# Exploring minibinder substitutions against an NTF2 family protein

The target is a bacterial nuclear transport factor 2 (NTF2) family protein.

Target sequence: MKKLLLLQLIALLFIACGKQPQQRYFAESAEIETLKSGIKAYETGDWDKWKSHFADTAKIFVNSTKPLTPEKRLEGLKAMTSAMSKYGFNHEKEYIEMVLDKEDETWVYYWATHKGTFASNNKELTIPVHLAVQFVNGKIAEEHIYFDGTEMNAEFAAIVAEKAKAEDTTEVSED

Starting binder: GSDDLADLFFGLDDPLSDEEAYRRATAHLRERFGPDGDDPELEQFFARFDAHFRERFFARDFDDLLQ

Structure prediction before any mutation:
């Protein structure tokens, strides 16, 4: 009896110690809405709004450990999307969660499938994408982008080469 | 110059496979959150993370990559 009461008291102490865990996993947050707003801006080509979500010193890592500025990333996004007749993410099967890491830094994790249709040949690429996005003071401080870029690289290299040839041929013809 | 556009997209020499994307994303996860120890909420988060990769990226036994 006395040992059972001691075990019950010890169990109550453990319950009390775990009663106030810091919430670290969020299905909804202001940062989640900010990332969704940035994705929407990308999908609609609202580049001023897209850029407004980033801190001035933000670092963007596209399949790489070498950072880009938001300005350099935007140059790439404009080049990519200008070759497409439509593009965007499948929002019906997307997943997004905000998590605080062990140093209380704010991260938003995003998974969705991207589809892009090339205007020149109507080829559609469907590519799974993951984003890991750090927020500081309501702005994106770091964005890490992960996907298999093999087919995208090949298509864009071909399109860039064809555009360069067409521009050279057009200038010669006008003379 | 003209190589800058290719570098902005992917780098000419180092395309990222689905498998390498998973490894880099999970390395980030282990760095920021790990080790998971006896934290059941963290274990559940790792399981959600893995499931979302499996659901959208190629079908593979990602459990071997997390161990």
């Amino acid at each position: 009896m006395k040992k059972l009461l001691l075990l019950q008291l010890i169990a109550l102490l453990f319950i009390a110690c775990g009663k106030q865990p810091q919430q670290r996993y969020f299905a909804e947050s202001a940062e989640i809405e900010t990332l969704k707003s940035g994705i929407k801006a990308y999908e609609t080509g609202d580049w001023d709004k897209w850029k407004s979500h980033f801190a001035d010193t933000a670092k963007i890592f596209v399949n790489s450990t070498k950072p880009l500025t938001p300005e350099k990333r935007l140059e790439g996004l404009k080049a990519m999307t200008s070759a497409m007749s439509k593009y965007g993410f499948n929002h019906e099967k997307e997943y997004i969660e905000m998590v605080l890491d062990k140093e209380d830094e704010t991260w938003v994790y995003y998974w969705a499938t991207h589809k892009g249709t090339f205007a020149s040949n109507n080829k559609e690429l469907t590519i799974p994408v993951h984003l890991a996005v750090q927020f500081v003071n309501g702005k994106i401080a770091e964005e890490h982008i992960y996907f298999d870029g093999t087919e995208m690289n090949a298509e864009f290299a071909a399109i860039v080469a064809e555009k360069a040839k067409a521009e050279d041929t057009t200038e010669v013809s006008e003379d | 110059g003209s190589d800058d556009l290719a570098d902005l997209f992917f780098g000419l020499d180092d395309p990222l496979s689905d498998e390498e994307a998973y490894r880099r994303a999970t390395a980030h996860l282990r760095e920021r959150f790990g080790p998971d120890g006896d934290d059941p909420e963290l274990e559940q988060f790792f399981a959600r993370f893995d499931a979302h990769f499996r659901e959208r990226f190629f079908a593979r036994d990602f459990d071997d990559l997390l161990q």

Every structure and outcome here comes from computation, so the verdicts reflect predictions and not measured affinities.

## L8F and F45V

What happens when binder L8 grows and F45 shrinks?

Result: The calculation strongly disfavors this candidate. In the starting design, our incumbent, L8 rests against target K72 and G76, while F45 lies across target Y25, E97, V99 and Y109. The candidate has no reliable pose, and either crowding at position 8 or lost packing at 45 could be responsible.

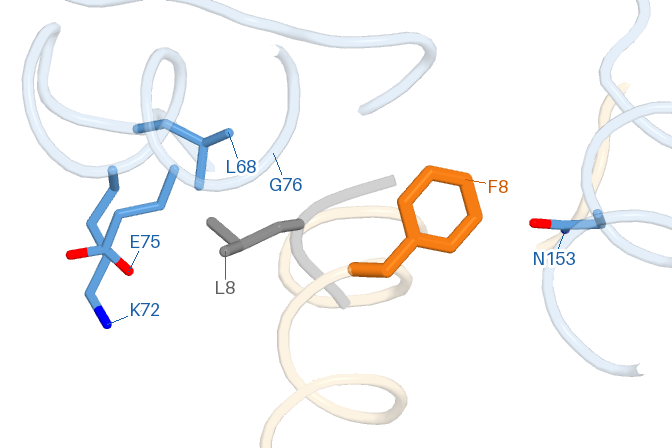
L8F overlaid on the earlier pose near target K72 and G76, with the old side chain gray, the new one orange and target residues blue. Dashes in these pictures mark polar contacts in a single prediction; some don't hold up in repeat predictions, and the text doesn't count them.

## L5V

Does a shorter side chain matter at binder position 5?

Result: The calculation is essentially indifferent. Leucine only grazes target V160, and valine only grazes target A79, suggesting little packing is at stake. Elsewhere, binder D13 gains a hydrogen bond to target S64, but the incumbent stays.

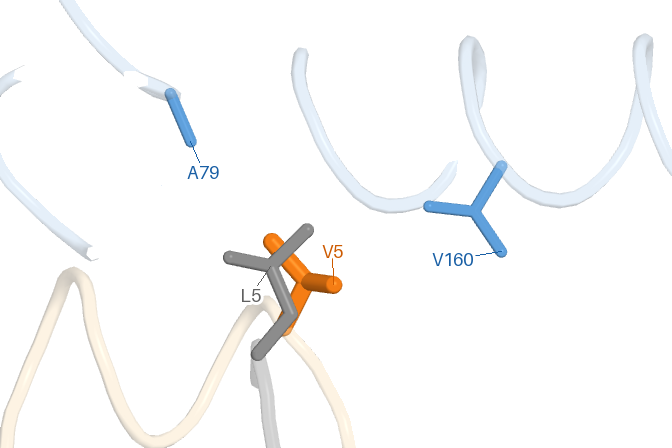
L5V beside target A79 and V160.

## A21D

Can binder position 21 take a charge?

Result: This substitution is expected to hurt badly. A21 sits at the edge of contact with target Y146 and F147, and with aspartate no dependable pose emerges. A larger, charged group may be hard to accommodate beside those rings.

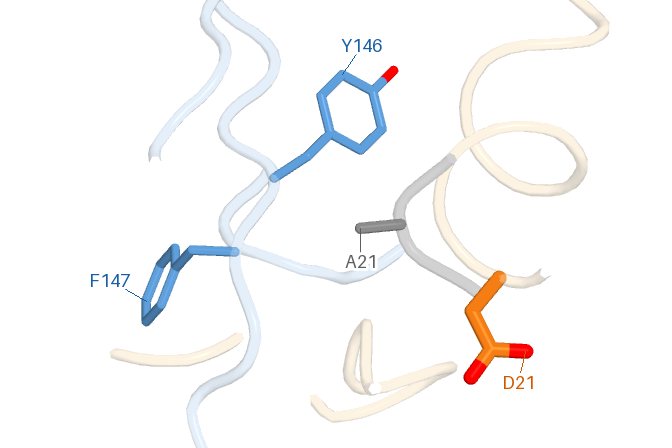
A21D overlaid on the earlier pose, near target Y146 and F147.

## E31R and R56A

What if the binder gains one arginine and loses another?

Result: The pair is disfavored by the calculation. Position 31 just brushes target K102 either way. R56 hydrogen-bonds to the backbone of target K93 and packs against W111 and A112, whereas alanine merely skims P128. That loss is a plausible cause, though neither substitution is tested alone.

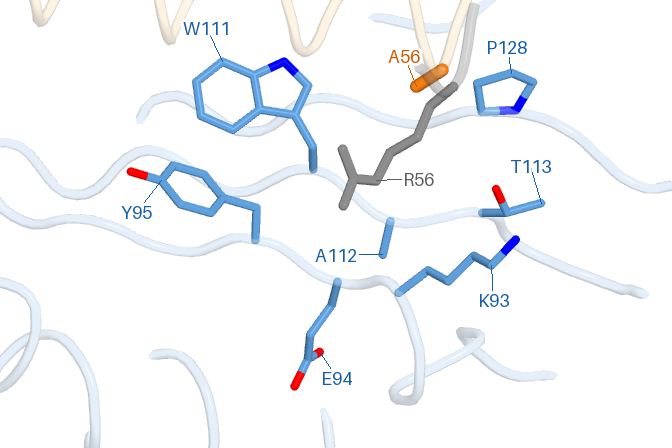
R56A with target K93, W111, A112 and P128.

## L8K, A25G and F57L

How does the binder fare with a lysine, a glycine and one less ring?

Result: Together they are expected to hurt severely, and the pose becomes uncertain. In the incumbent, L8 meets target K72 and G76, A25 meets target Y146, and F57 covers target P128, V129 and H130. Charge repulsion, a looser helix or reduced packing could each contribute.

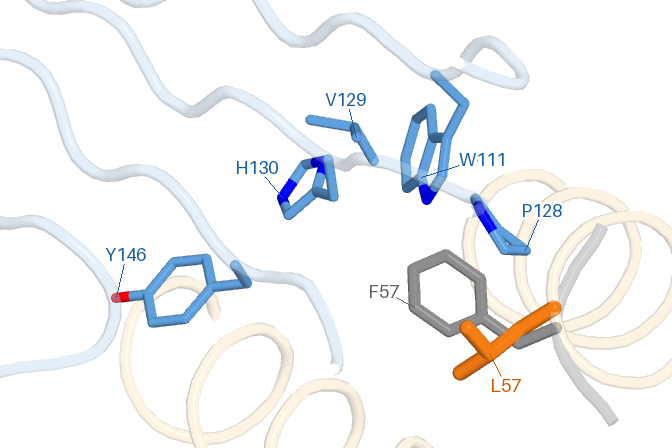
F57L near target P128, V129 and H130.

## P15V and H52E

What about valine in the binder's loop and glutamate in its third helix?

Result: The calculation favors this candidate, which becomes the incumbent. V15 keeps proline's contact with target T150 and adds G149, perhaps because the loop is freer to settle. E52 packs against target Y95 and W111, as histidine did. The credit cannot be divided between them.

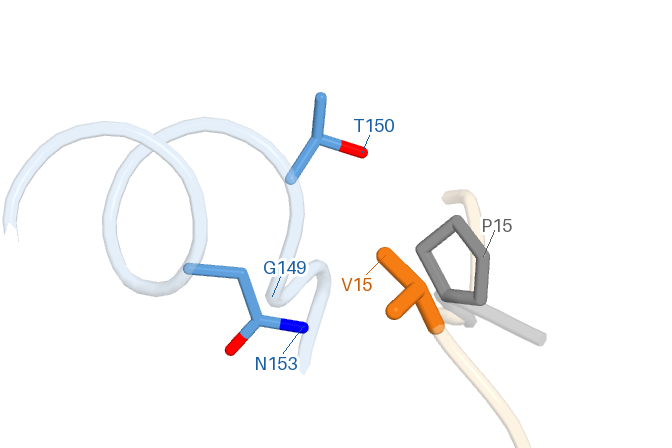
P15V beside target G149, T150 and N153.

## D13E, L16F and E52Q

Does the binder accept two larger loop residues and a neutral position 52?

Result: This combination is heavily disfavored by the calculation. The incumbent's D13 hydrogen-bonds to target S64, L16 packs on target N63 and makes a backbone hydrogen bond with G149, and E52 lies against target Y95 and W111. Bulkier side chains might disturb the loop's fit, but without a trustworthy pose the cause remains open.

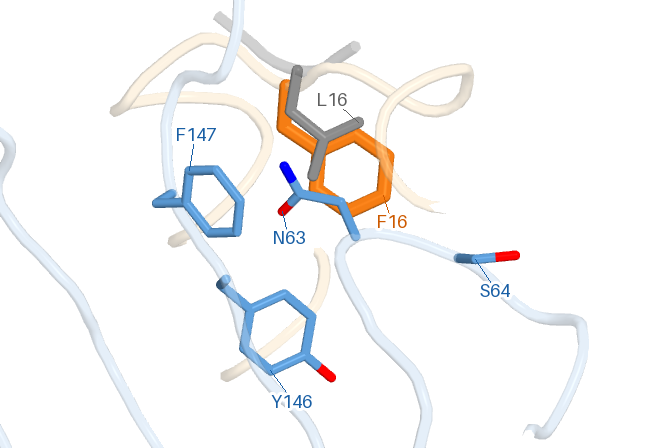
L16F near target N63, S64, Y146 and F147.

## F9V, F45L and F57W

What follows from replacing three binder phenylalanines?

Result: The substitutions are expected to hurt greatly, and the binder shifts. Position 9 keeps target F156 but trades N153 for M80. L45 retains target Y25 and V99 while losing E97 and Y109. W57 leaves target P128, V129 and H130 for Y146 and F147. The original rings may fit these surfaces more closely.

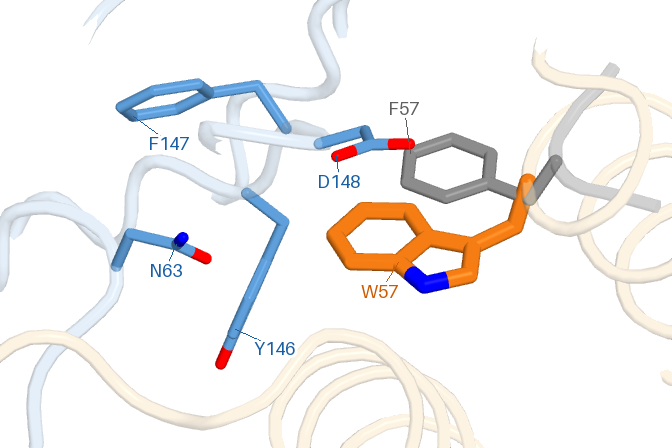
F57W near target Y146 and F147, with the old binder overlaid on the new pose.

## F45L

How does leucine at binder position 45 do on its own?

Result: The calculation strongly disfavors it, and no convincing pose remains. Leucine is still hydrophobic, so the likely loss is the broad, flat ring that spans target Y25, E97, V99 and Y109.

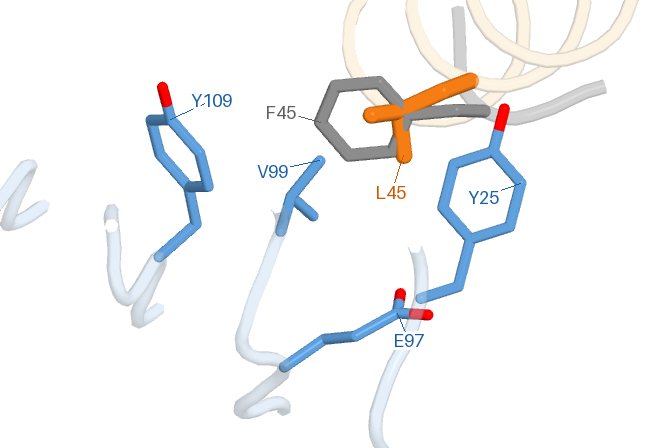
F45L among target Y25, E97, V99 and Y109.

## L12A, D18S and L42V

What do three smaller binder side chains do?

Result: They are expected to help, and the candidate takes over as incumbent. D18 sat close to the similarly charged target D148, whereas serine hydrogen-bonds to it. Position 12 moves from target V62 to K66, and position 42 loses its backbone hydrogen bond to target Y25. Binder F9 and F10 also gain packing on target F147. Relieved repulsion is an appealing explanation, although D18S is never isolated.

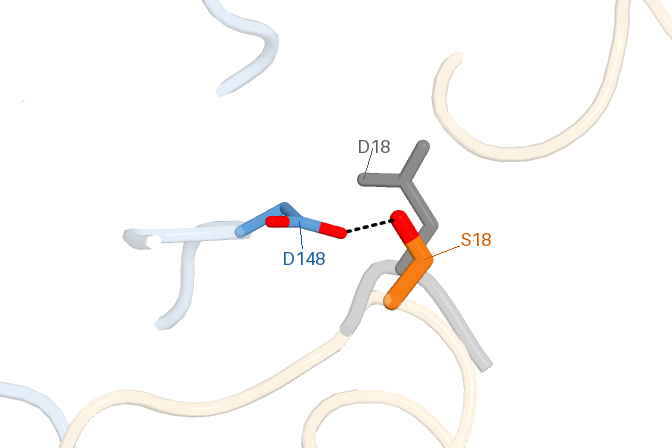
D18S beside target D148.

## F45K and R56Q

Can lysine and glutamine serve at binder positions 45 and 56?

Result: A large penalty is predicted, with no secure pose. The incumbent's F45 packs on target E97, V99 and Y109, and R56 reaches target W111 and the K93 backbone. Lysine could in principle pair with E97, but probably replaces the ring poorly, and glutamine has less reach than arginine.

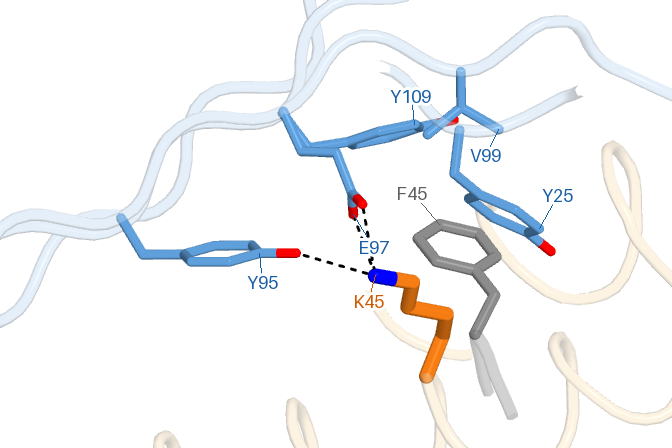
F45K near target E97, V99 and Y109.

## L5V in the updated binder

Does valine behave differently in this background?

Result: Again it is expected to make little difference, so the incumbent stands. Binder L5 now packs against target A79 and F156, while valine makes no consistent contact. Those interactions apparently contribute little.

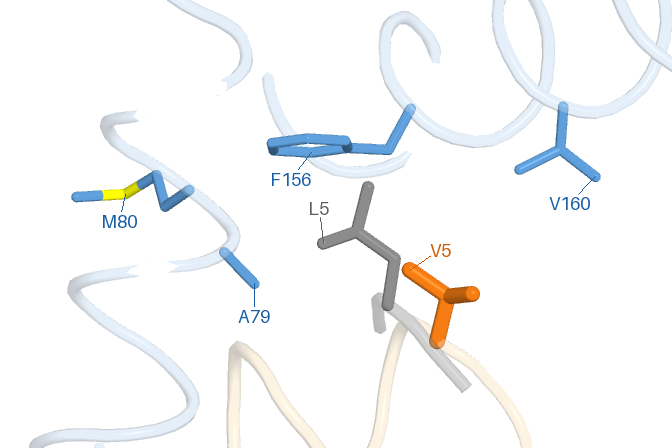
L5V near target A79 and F156.

## F49L, E52D and F57L

What if three side chains along the binder's third helix shrink?

Result: The calculation disfavors this by a wide margin and cannot place the binder reliably. Before substitution, F49 touches target W111 and H130, E52 touches Y95 and W111, and F57 spans a patch including P128, H130, Y146 and F147. Shorter residues may leave this largely aromatic surface underfilled.

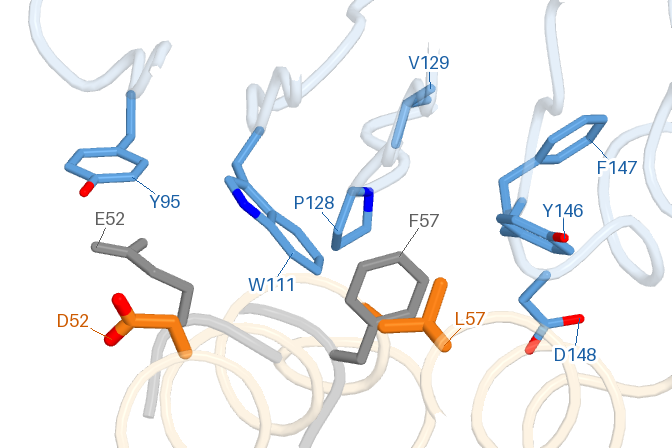
F57L and E52D near target Y95, W111, P128 and Y146.

## L29M

How does methionine compare with leucine at binder position 29?

Result: It is favored by the calculation, giving a new incumbent. Both residues pack on target Y109. Nearby, binder H28 switches its hydrogen bond from target Y109 to H144, and R32 gains a salt bridge with target D101, while R24 loses its bond to the target N63 backbone. Methionine's flexibility may let the second helix settle differently.

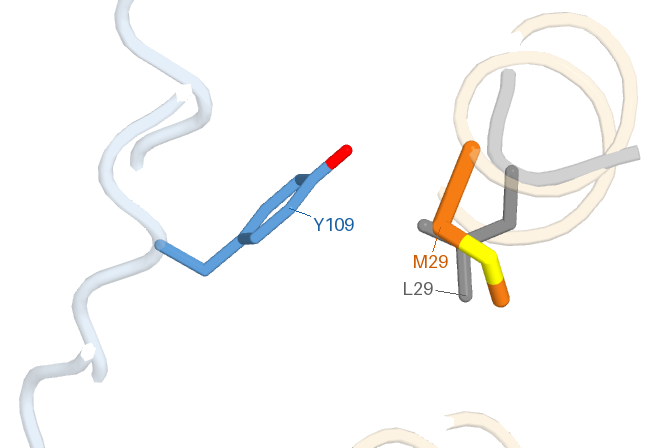
L29M against target Y109.

## F10L and S17T

What comes of leucine at binder position 10 and threonine at 17?

Result: The pair is expected neither to help nor to hurt, and is not carried forward. L10 keeps target F147 and N153 but gives up M152 and F156. Position 17 stays at the fringe, near target D148. The full ring at position 10 may be dispensable.

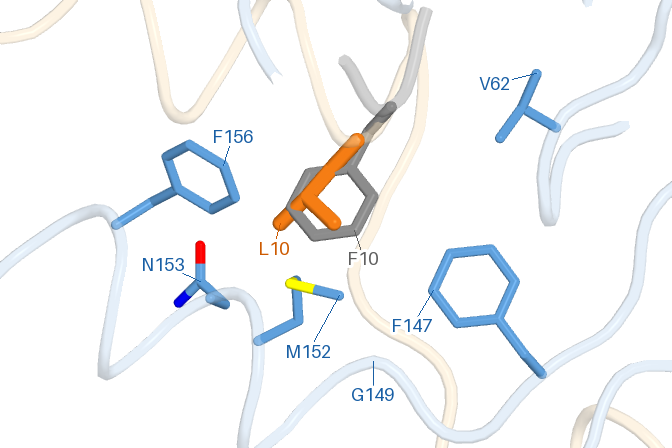
F10L among target F147, M152, N153 and F156.

## What this target wants

The best design carries L12A, P15V, D18S, L29M, L42V and H52E. The calculation favors it far above the start and is confident in its interface.

Final binder: GSDDLADLFFGADDVLSSEEAYRRATAHMRERFGPDGDDPEVEQFFARFDAEFRERFFARDFDDLLQ

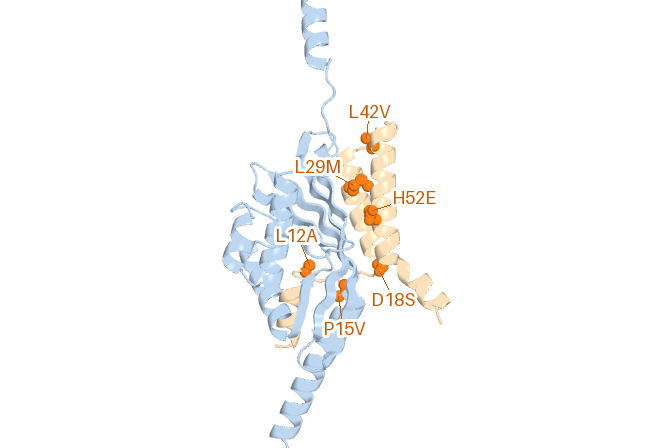
The final complex, with the target pale blue, the binder pale orange and substituted side chains as orange spheres.

The predictions favor aromatic packing from the binder's third helix. The clearest case is F45, over target Y25, E97, V99 and Y109. Binder F49, F53 and F57 cover the region around target W111 and H130, and F9 and F10 meet target F147 and F156, though evidence for these rings comes only from contacts or combined substitutions.

Around that core, the favored design has flexible, hydrophobic M29 against target Y109, neutral, hydrogen-bonding S18 beside target D148, and V15 against target G149 and T150. Long binder arginines reach polar partners: R32 to target D101, R48 to E97 and R56 to the K93 backbone.

Binder position 5 tolerates leucine or valine, and position 10 appears to accept leucine. The predictions argue against aspartate at 21 and against losing the ring at 45. More tentatively, they discourage shortening R56, replacing F57 or putting a negative charge next to target D148.